Refining a Minibinder Against a ComF Family Protein

The target is a ComF family protein from Kribbella, or possibly one domain of it. Its binding site spans several helices, a short strand and nearby loops, mixing nonpolar patches with charged side chains.

Target sequence: MPAGFPGATACAPYDGMLRRLIVEHKEHARYSLAEPLGRTLAVAVAEAIAPGRAVWLCPIPSAAATVRARGHEPLRRIAIVAARHLRADGYDVRLADALRLLRRPADQAGLSARERAVNLEGVFAVRSRWAETLTDQRVLLVDDVLTTGSTLTQAAGALETTGIAVFGAAVLAATRRRVVPGS

Starting 67-residue minibinder: MDRRLEEALRSLLESFKEMLRSSDGPDSADFREEFRRFAENFAIFTWDPDGRVTYVRVPGLRFRLRE

Co-folded model of the target and the binder:
């Protein structure tokens, strides 16, 4: 994991079945898939937190151009569903859409972990209205897939540079290398 | 296996079935076996900041795939 990695909890390997659902929701606007994916994310969040402790879920943002092309913000939709289920189960979970992408020099789908690490400067910014709200709060990052940890590390760095402590992360899936014990 | 995990797995199964409902060939995909393997590997992994795996939970699963 890169230096500054916040830690993470995942609940499935990123394989053909789960990958198909994630891609279908994200790229083909199958909004109903937010429900099963949100329930899955809720499992990971519940393992990362204790009931009754207030936690803010902070989803990793998509680029504005990608959101326009897709017509929705997939990860945010999944996080909203996860928070709803967790609140029904007695957790104090809130959503903070606190990050935005500053610049997207290359298609993330085509970048390796090393290529993304080299491109670290100015990837994420904290939205100024959230900086005060999240001071002294517990923030849990949310993403769909854990591969190298580079995205989560960069997002945690941006938040911590603003003075916001990152508690950890929860993701839907991790690649096979990450889910094998002793790796 | 806790109730939240079971509900998530059932919801995934139903969504996967719906996504494939246009398949009309018998055995065009043995997705029952694929889902069973996915469900058996559906586990909770936690990495600390050093990247060490600190927790692994492997659920027991009793699903009956509906056709």
């Amino acid at each position: 994991m890169p230096a500054g990695f916040p830690g993470a909890t995942a609940c499935a390997p990123y394989d053909g079945m789960l990958r198909r659902l994630i891609v279908e929701h994200k790229e083909h606007a199958r909004y109903s898939l937010a429900e099963p994916l949100g329930r899955t994310l809720a499992v990971a969040v519940a393992e990362a937190i204790a009931p009754g402790r207030a936690v803010w879920l902070c989803p990793i943002p998509s680029a504005a151009a990608t959101v326009r092309a897709r017509g929705h913000e997939p990860l945010r939709r999944i996080a909203i569903v996860a928070a709803r289920h967790l609140r029904a189960d007695g957790y104090d979970v809130r959503l903070a859409d606190a990050l935005r992408l500053l610049r997207r020099p290359a298609d993330q789908a085509g970048l390796s972990a090393r290529e993304r690490a080299v491109n670290l400067e100015g990837v994420f910014a904290v939205r100024s209205r959230w900086a005060e709200t999240l001071t002294d709060q517990r923030v849990l990052l949310v993403d769909d897939v854990l591969t190298t940890g580079s995205t989560l590390t960069q997002a945690a760095g941006a938040l911590e540079t603003t003075g916001i402590a990152v508690f950890g992360a929860a993701v839907l899936a991790a690649t096979r290398r990450r889910v094998v014990p002793g790796s | 296996m806790d109730r939240r995990l079971e509900e998530a797995l059932r919801s995934l199964l139903e969504s996967f079935k719906e996504m494939l409902r246009s398949s009309d060939g018998p055995d065009s995909a043995d997705f029952r076996e694929e889902f069973r393997r996915f469900a058996e590997n559906f586990a909770i992994f936690t990495w600390d900041p050093d990247g060490r795996v600190t927790y692994v939970r492997v659920p027991g699963l009793r699903f009956r795939l509906r056709e």

The binder sets two helices against this surface and pairs its first strand with the target's strand. Each candidate is built on the best design so far, called the template, and compared with it. All structures here are computed, so read every effect on binding as a prediction. Residues belong to the binder unless marked as the target's.

If we introduce R4H, I44K and T46Y, the prediction is looser binding. In the template, R4 on the first helix forms a salt bridge with target D89, strand residue I44 rests against target V43 and E47, and T46 only grazes the target. The candidate has no reliable pose, but histidine, shorter than arginine and usually neutral, would probably lose the bridge.

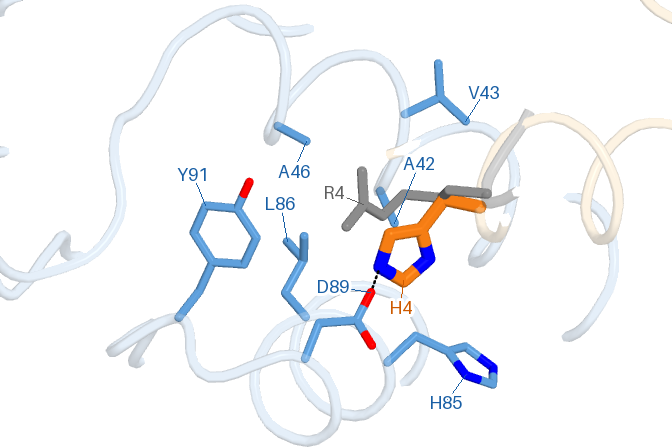
R4H near target A42, V43 and D89, with the old side chain gray, the new one orange and target residues blue. Each close-up shows one of several predicted models, with close polar atoms joined by dashes; some don't hold up in repeat predictions, and the text doesn't count them.

With A8E, M19Q and A43D, the binder is expected to bind much less avidly. On the first helix, A8 lies against target R39, and M19 against target R20, L21 and E24. Loop residue A43 shares a backbone hydrogen bond with target C11. No convincing pose emerges, perhaps because these contact sites accept polar or charged groups poorly.

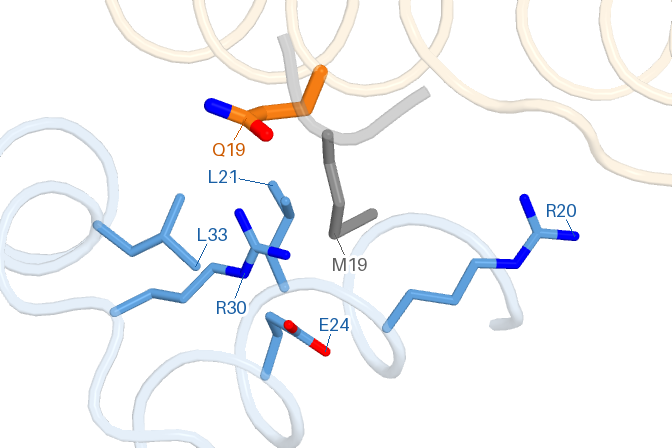
M19Q, laid onto the template's pose, near target R20, L21 and E24.

For the F16N and I44E variant, predicted binding deteriorates. F16 on the first helix normally covers target M17 and R20, while I44 adjoins target E47. The candidate's placement is uncertain, but asparagine gives up nonpolar surface, and glutamate could repel that target acid.

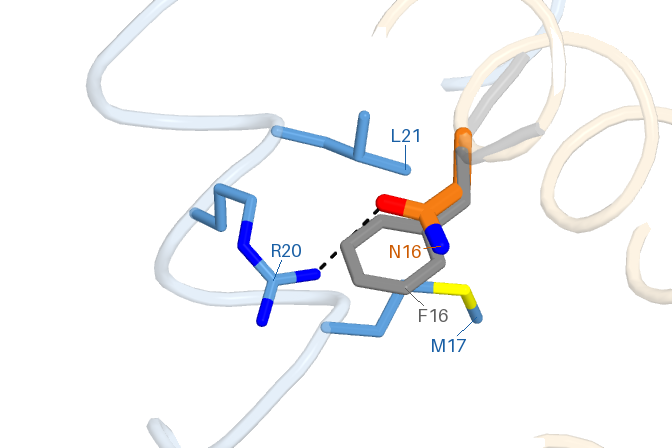
F16N near target M17, R20 and L21.

E7W and S11F leave the binder about as potent as the template in the model. On the first helix, W7 gives up the salt bridge to target R39, while F11 keeps the contact with target P36 and also reaches that arginine. Loss and gain may cancel, and neither change is kept.

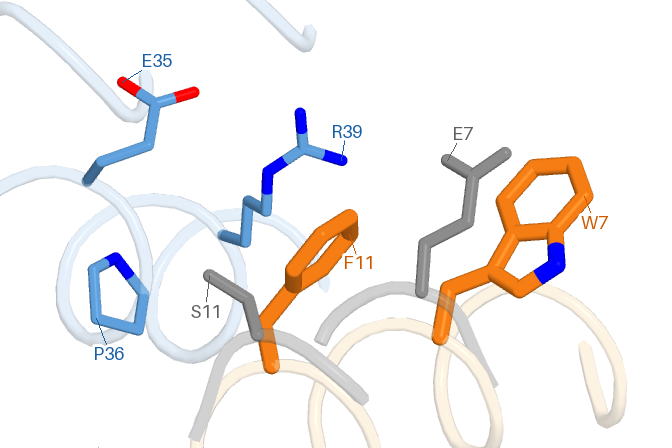
E7W and S11F near target E35, P36 and R39.

The F16I and E34W changes reduce predicted affinity. They remove the ring beside target M17 and the second helix's salt bridge to target R20. Without a dependable pose, we cannot separate their effects, though isoleucine's branched shape may be a poor stand-in for a flat ring.

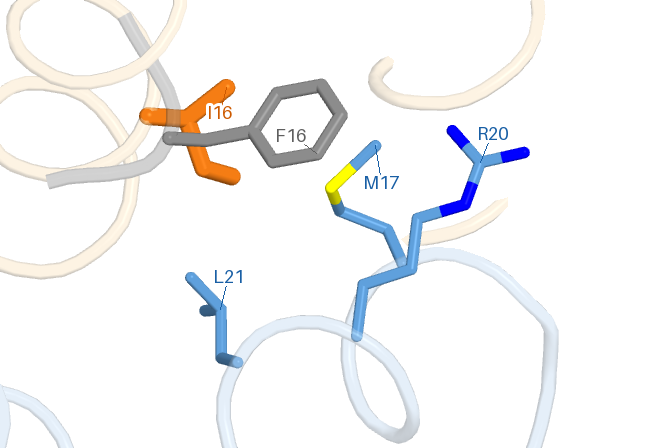
F16I near target M17, R20 and L21.

The binder with F45Y and T46S is predicted to outbind the template. On the first strand, Y45 retains the backbone hydrogen bond to target A10 and the contact with target V179, and now touches target C11. S46, like the threonine, hardly meets the target. Nearby, W47 picks up target T9 and P49 picks up target P6, suggesting a snugger strand. This candidate becomes the template.

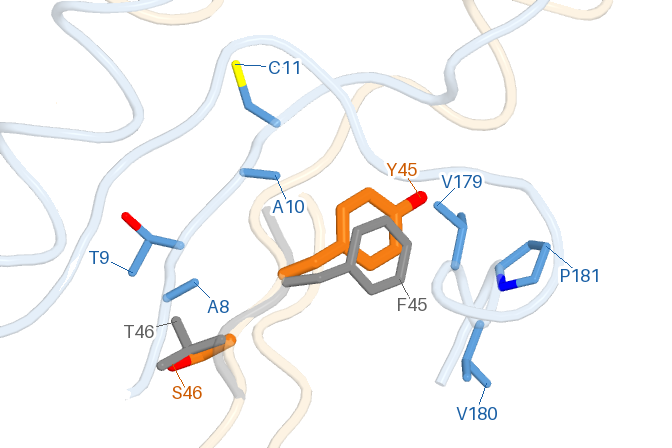
F45Y and T46S near target T9, A10, C11 and V179.

If we introduce F31M, A43P and Y45W, we should expect far looser binding. F31 has no lasting target contact, but A43 and Y45 both hydrogen bond to the target's backbone. The candidate finds no reliable pose. Proline lacks the amide hydrogen that can serve in strand pairing, and tryptophan may crowd its site.

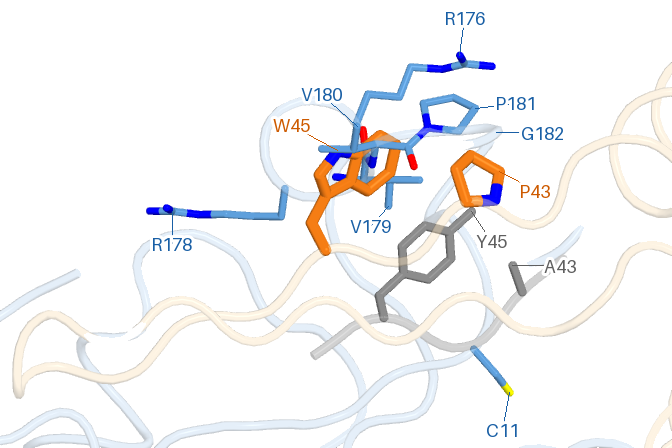
A43P and Y45W, laid onto the template's pose, near target C11, R178 and V179.

With M19L and S23T, the binder may well bind much as before. Late in the first helix, L19 keeps target E24 and trades target R20 and L21 for R30, plausibly an even exchange. Position 23 makes no steady contact in either form. The template stays.

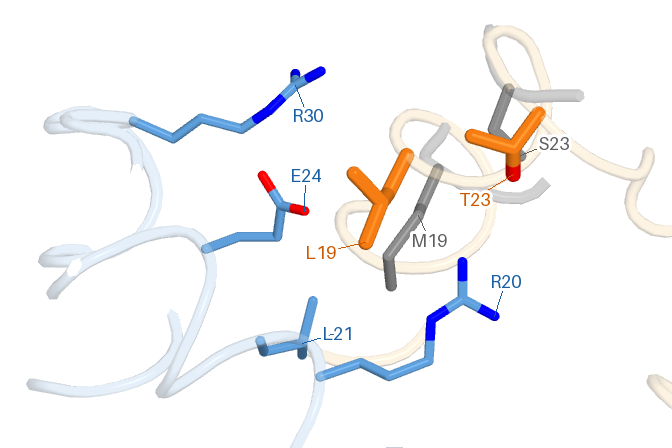
M19L and S23T near target R20, E24 and R30.

For the F38H and D48Y variant, binding probably deteriorates. F38 on the second helix sits against target A12 and L18, whereas histidine contacts target D15 instead. The smaller, polar ring seems less suited to that nonpolar patch. Loop position 48 stays peripheral, while R4 loses packing and L12 and F16 gain some.

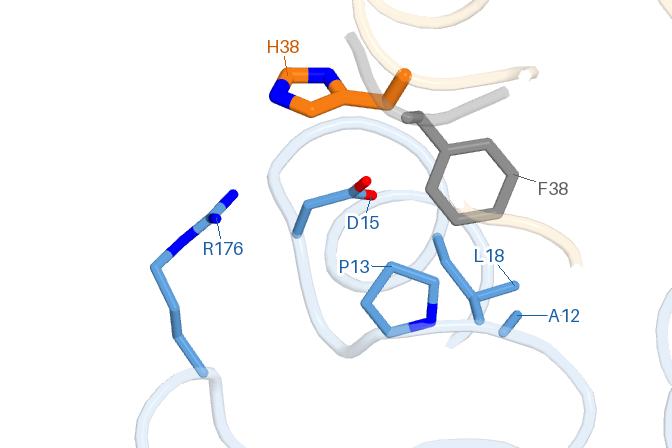
F38H near target A12, D15 and L18.

M19L, G25E and F35Q render the binder more potent in the model. L19 again meets target E24 and R30, loop residue E25 adds a salt bridge to target R20, and Q35 only brushes target M17, where phenylalanine was packed. L13 now reaches that methionine. Since M19L looked neutral alongside S23T, the new bridge is a plausible contributor, though it is never tested alone. All three changes enter the template.

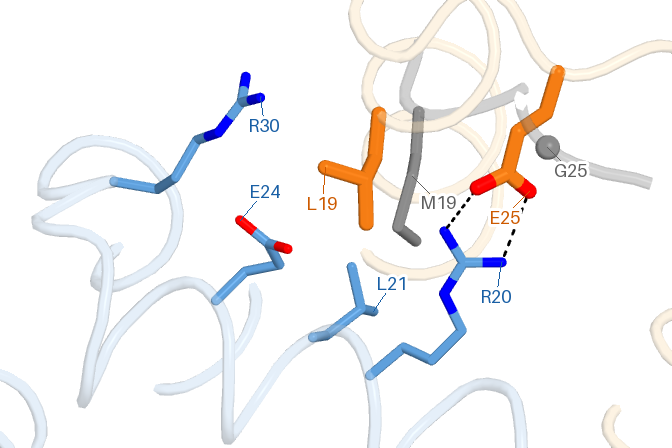
M19L and G25E near target R20, E24 and R30.

The F38A, N41P and Y45F changes sharply reduce predicted affinity. Alanine keeps target M17 but lets go of target A12, D15 and L18. P41 loses the asparagine's contact with target P13 and may distort the second helix's end. F45 preserves strand pairing but no longer touches target C11. Together, these losses probably leave the area underpacked.

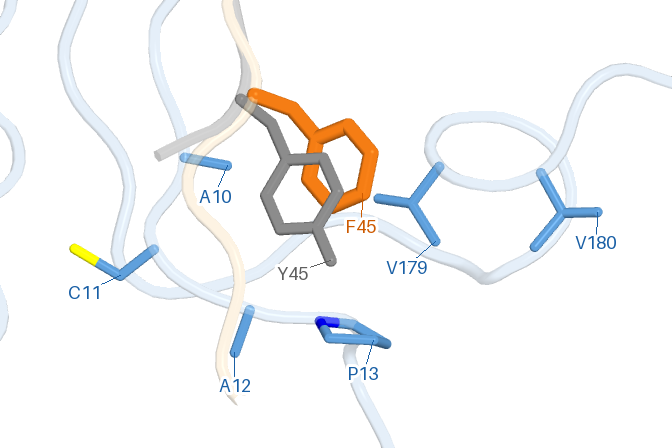
Y45F near target A10, C11 and V179.

The binder with L12D, L20F and Y45R is expected to fall far short of the template. L12 on the first helix nestles against target P36 and T40, L20 only skims target R20, and Y45 lies against target C11 and V179. No trustworthy pose results. Burying charges at positions 12 and 45 would likely be costly.

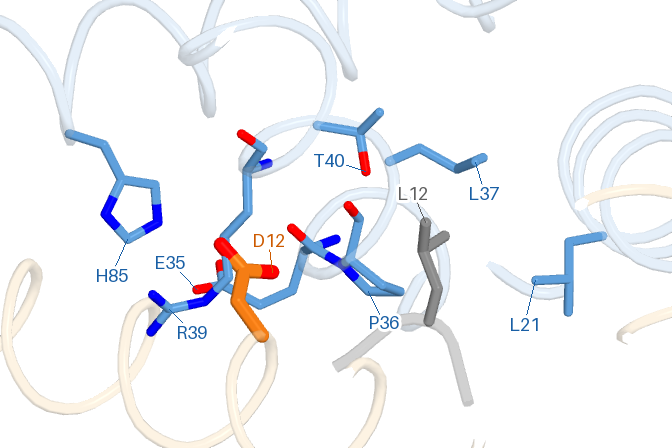
L12D, laid onto the template's pose, near target P36, L37 and T40.

If we introduce F16W, L19A and W47Y, the model shows looser binding. W16 adds target R20 to its contacts with target M17 and L21, but A19 loses its packing on target E24 and R30. On the first strand, Y47 keeps the hydrogen bonds yet loses much of tryptophan's reach, including target F5, A10 and A174. The two smaller side chains may cost more than the larger one gains.

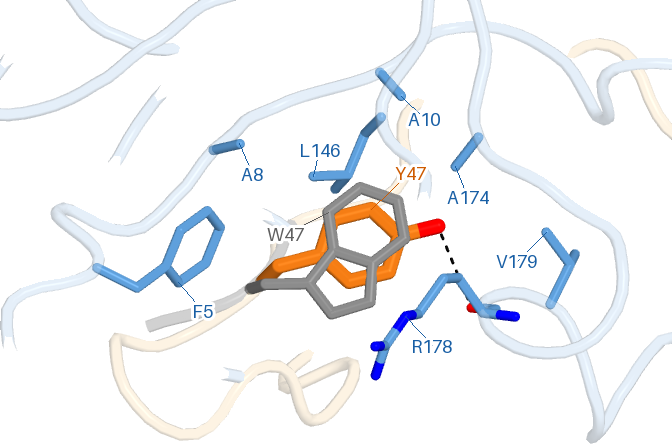
W47Y near target F5, A10, L146 and A174.

With S15A, S23T and T54S, the binder is predicted to bind more avidly. A15 touches target P36 just as serine did, T23 grazes target R20 and R30, and S54 on the second strand makes no steady contact. E34 even loses a hydrogen bond to the backbone of target M17. The contacts do not explain the gain, although alanine may stabilize the first helix. This candidate becomes the template.

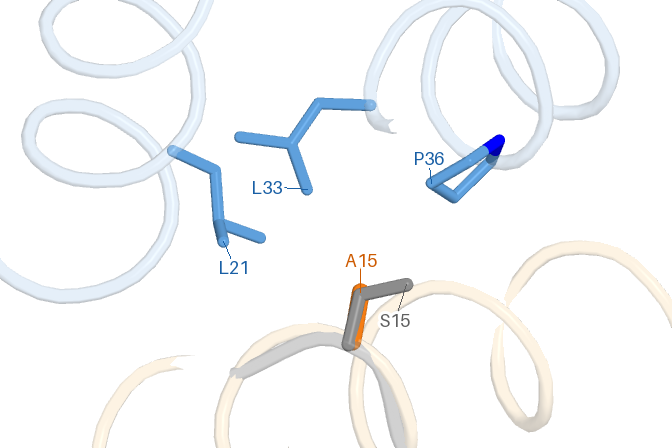
S15A near target L21, L33 and P36.

For the R3K, L13N and L20M variant, binding probably deteriorates. All lie on the first helix. Position 3 remains out of steady contact and M20 gains target R20, but N13 largely withdraws from target M17, and F16 loses target L21. Thinner nonpolar cover is a plausible cause, and the template stays.

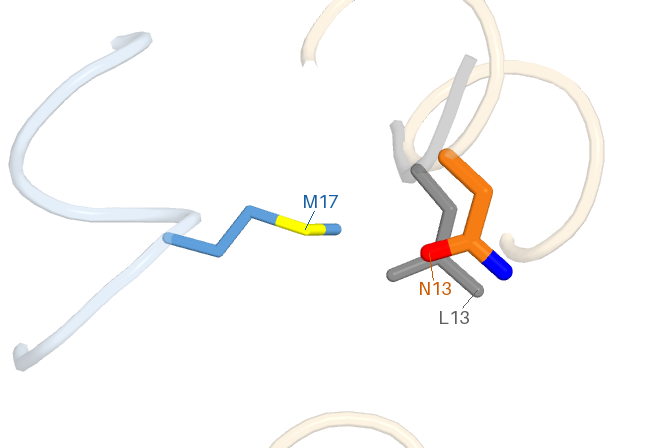
L13N near target M17.

The best design carries S15A, M19L, S23T, G25E, F35Q, F45Y, T46S and T54S. It has a confidently modeled interface and is predicted to bind far better than the starting design.

Final sequence: MDRRLEEALRSLLEAFKELLRSTDEPDSADFREEQRRFAENFAIYSWDPDGRVSYVRVPGLRFRLRE

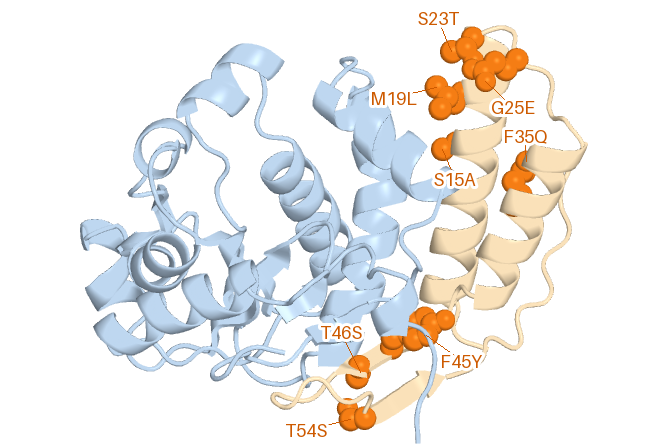
The final complex, with the target pale blue, the binder pale orange and side chains that differ from the start as orange spheres.

For this target, the predictions favor a paired strand flanked by nonpolar packing, though grouped changes leave each position's share uncertain. Keep the backbone hydrogen bonds from positions 43, 45 and 47, with isoleucine at 44, tyrosine at 45 and tryptophan's broad ring at 47. On the helices, they favor leucine at 12 against target P36 and T40, and L13, F16 and F38 around target M17, L18 and L21. Leucine or methionine suits position 19, and alanine suits 15.

Charges fit best opposite a partner, as with R4 and target D89, E25 and target R20, and R57 and target E47, while the bridge from E7 appears replaceable. The predictions discourage polar or charged groups at the nonpolar sites, smaller side chains at 19, 38 and 47, and proline at 41 or 43.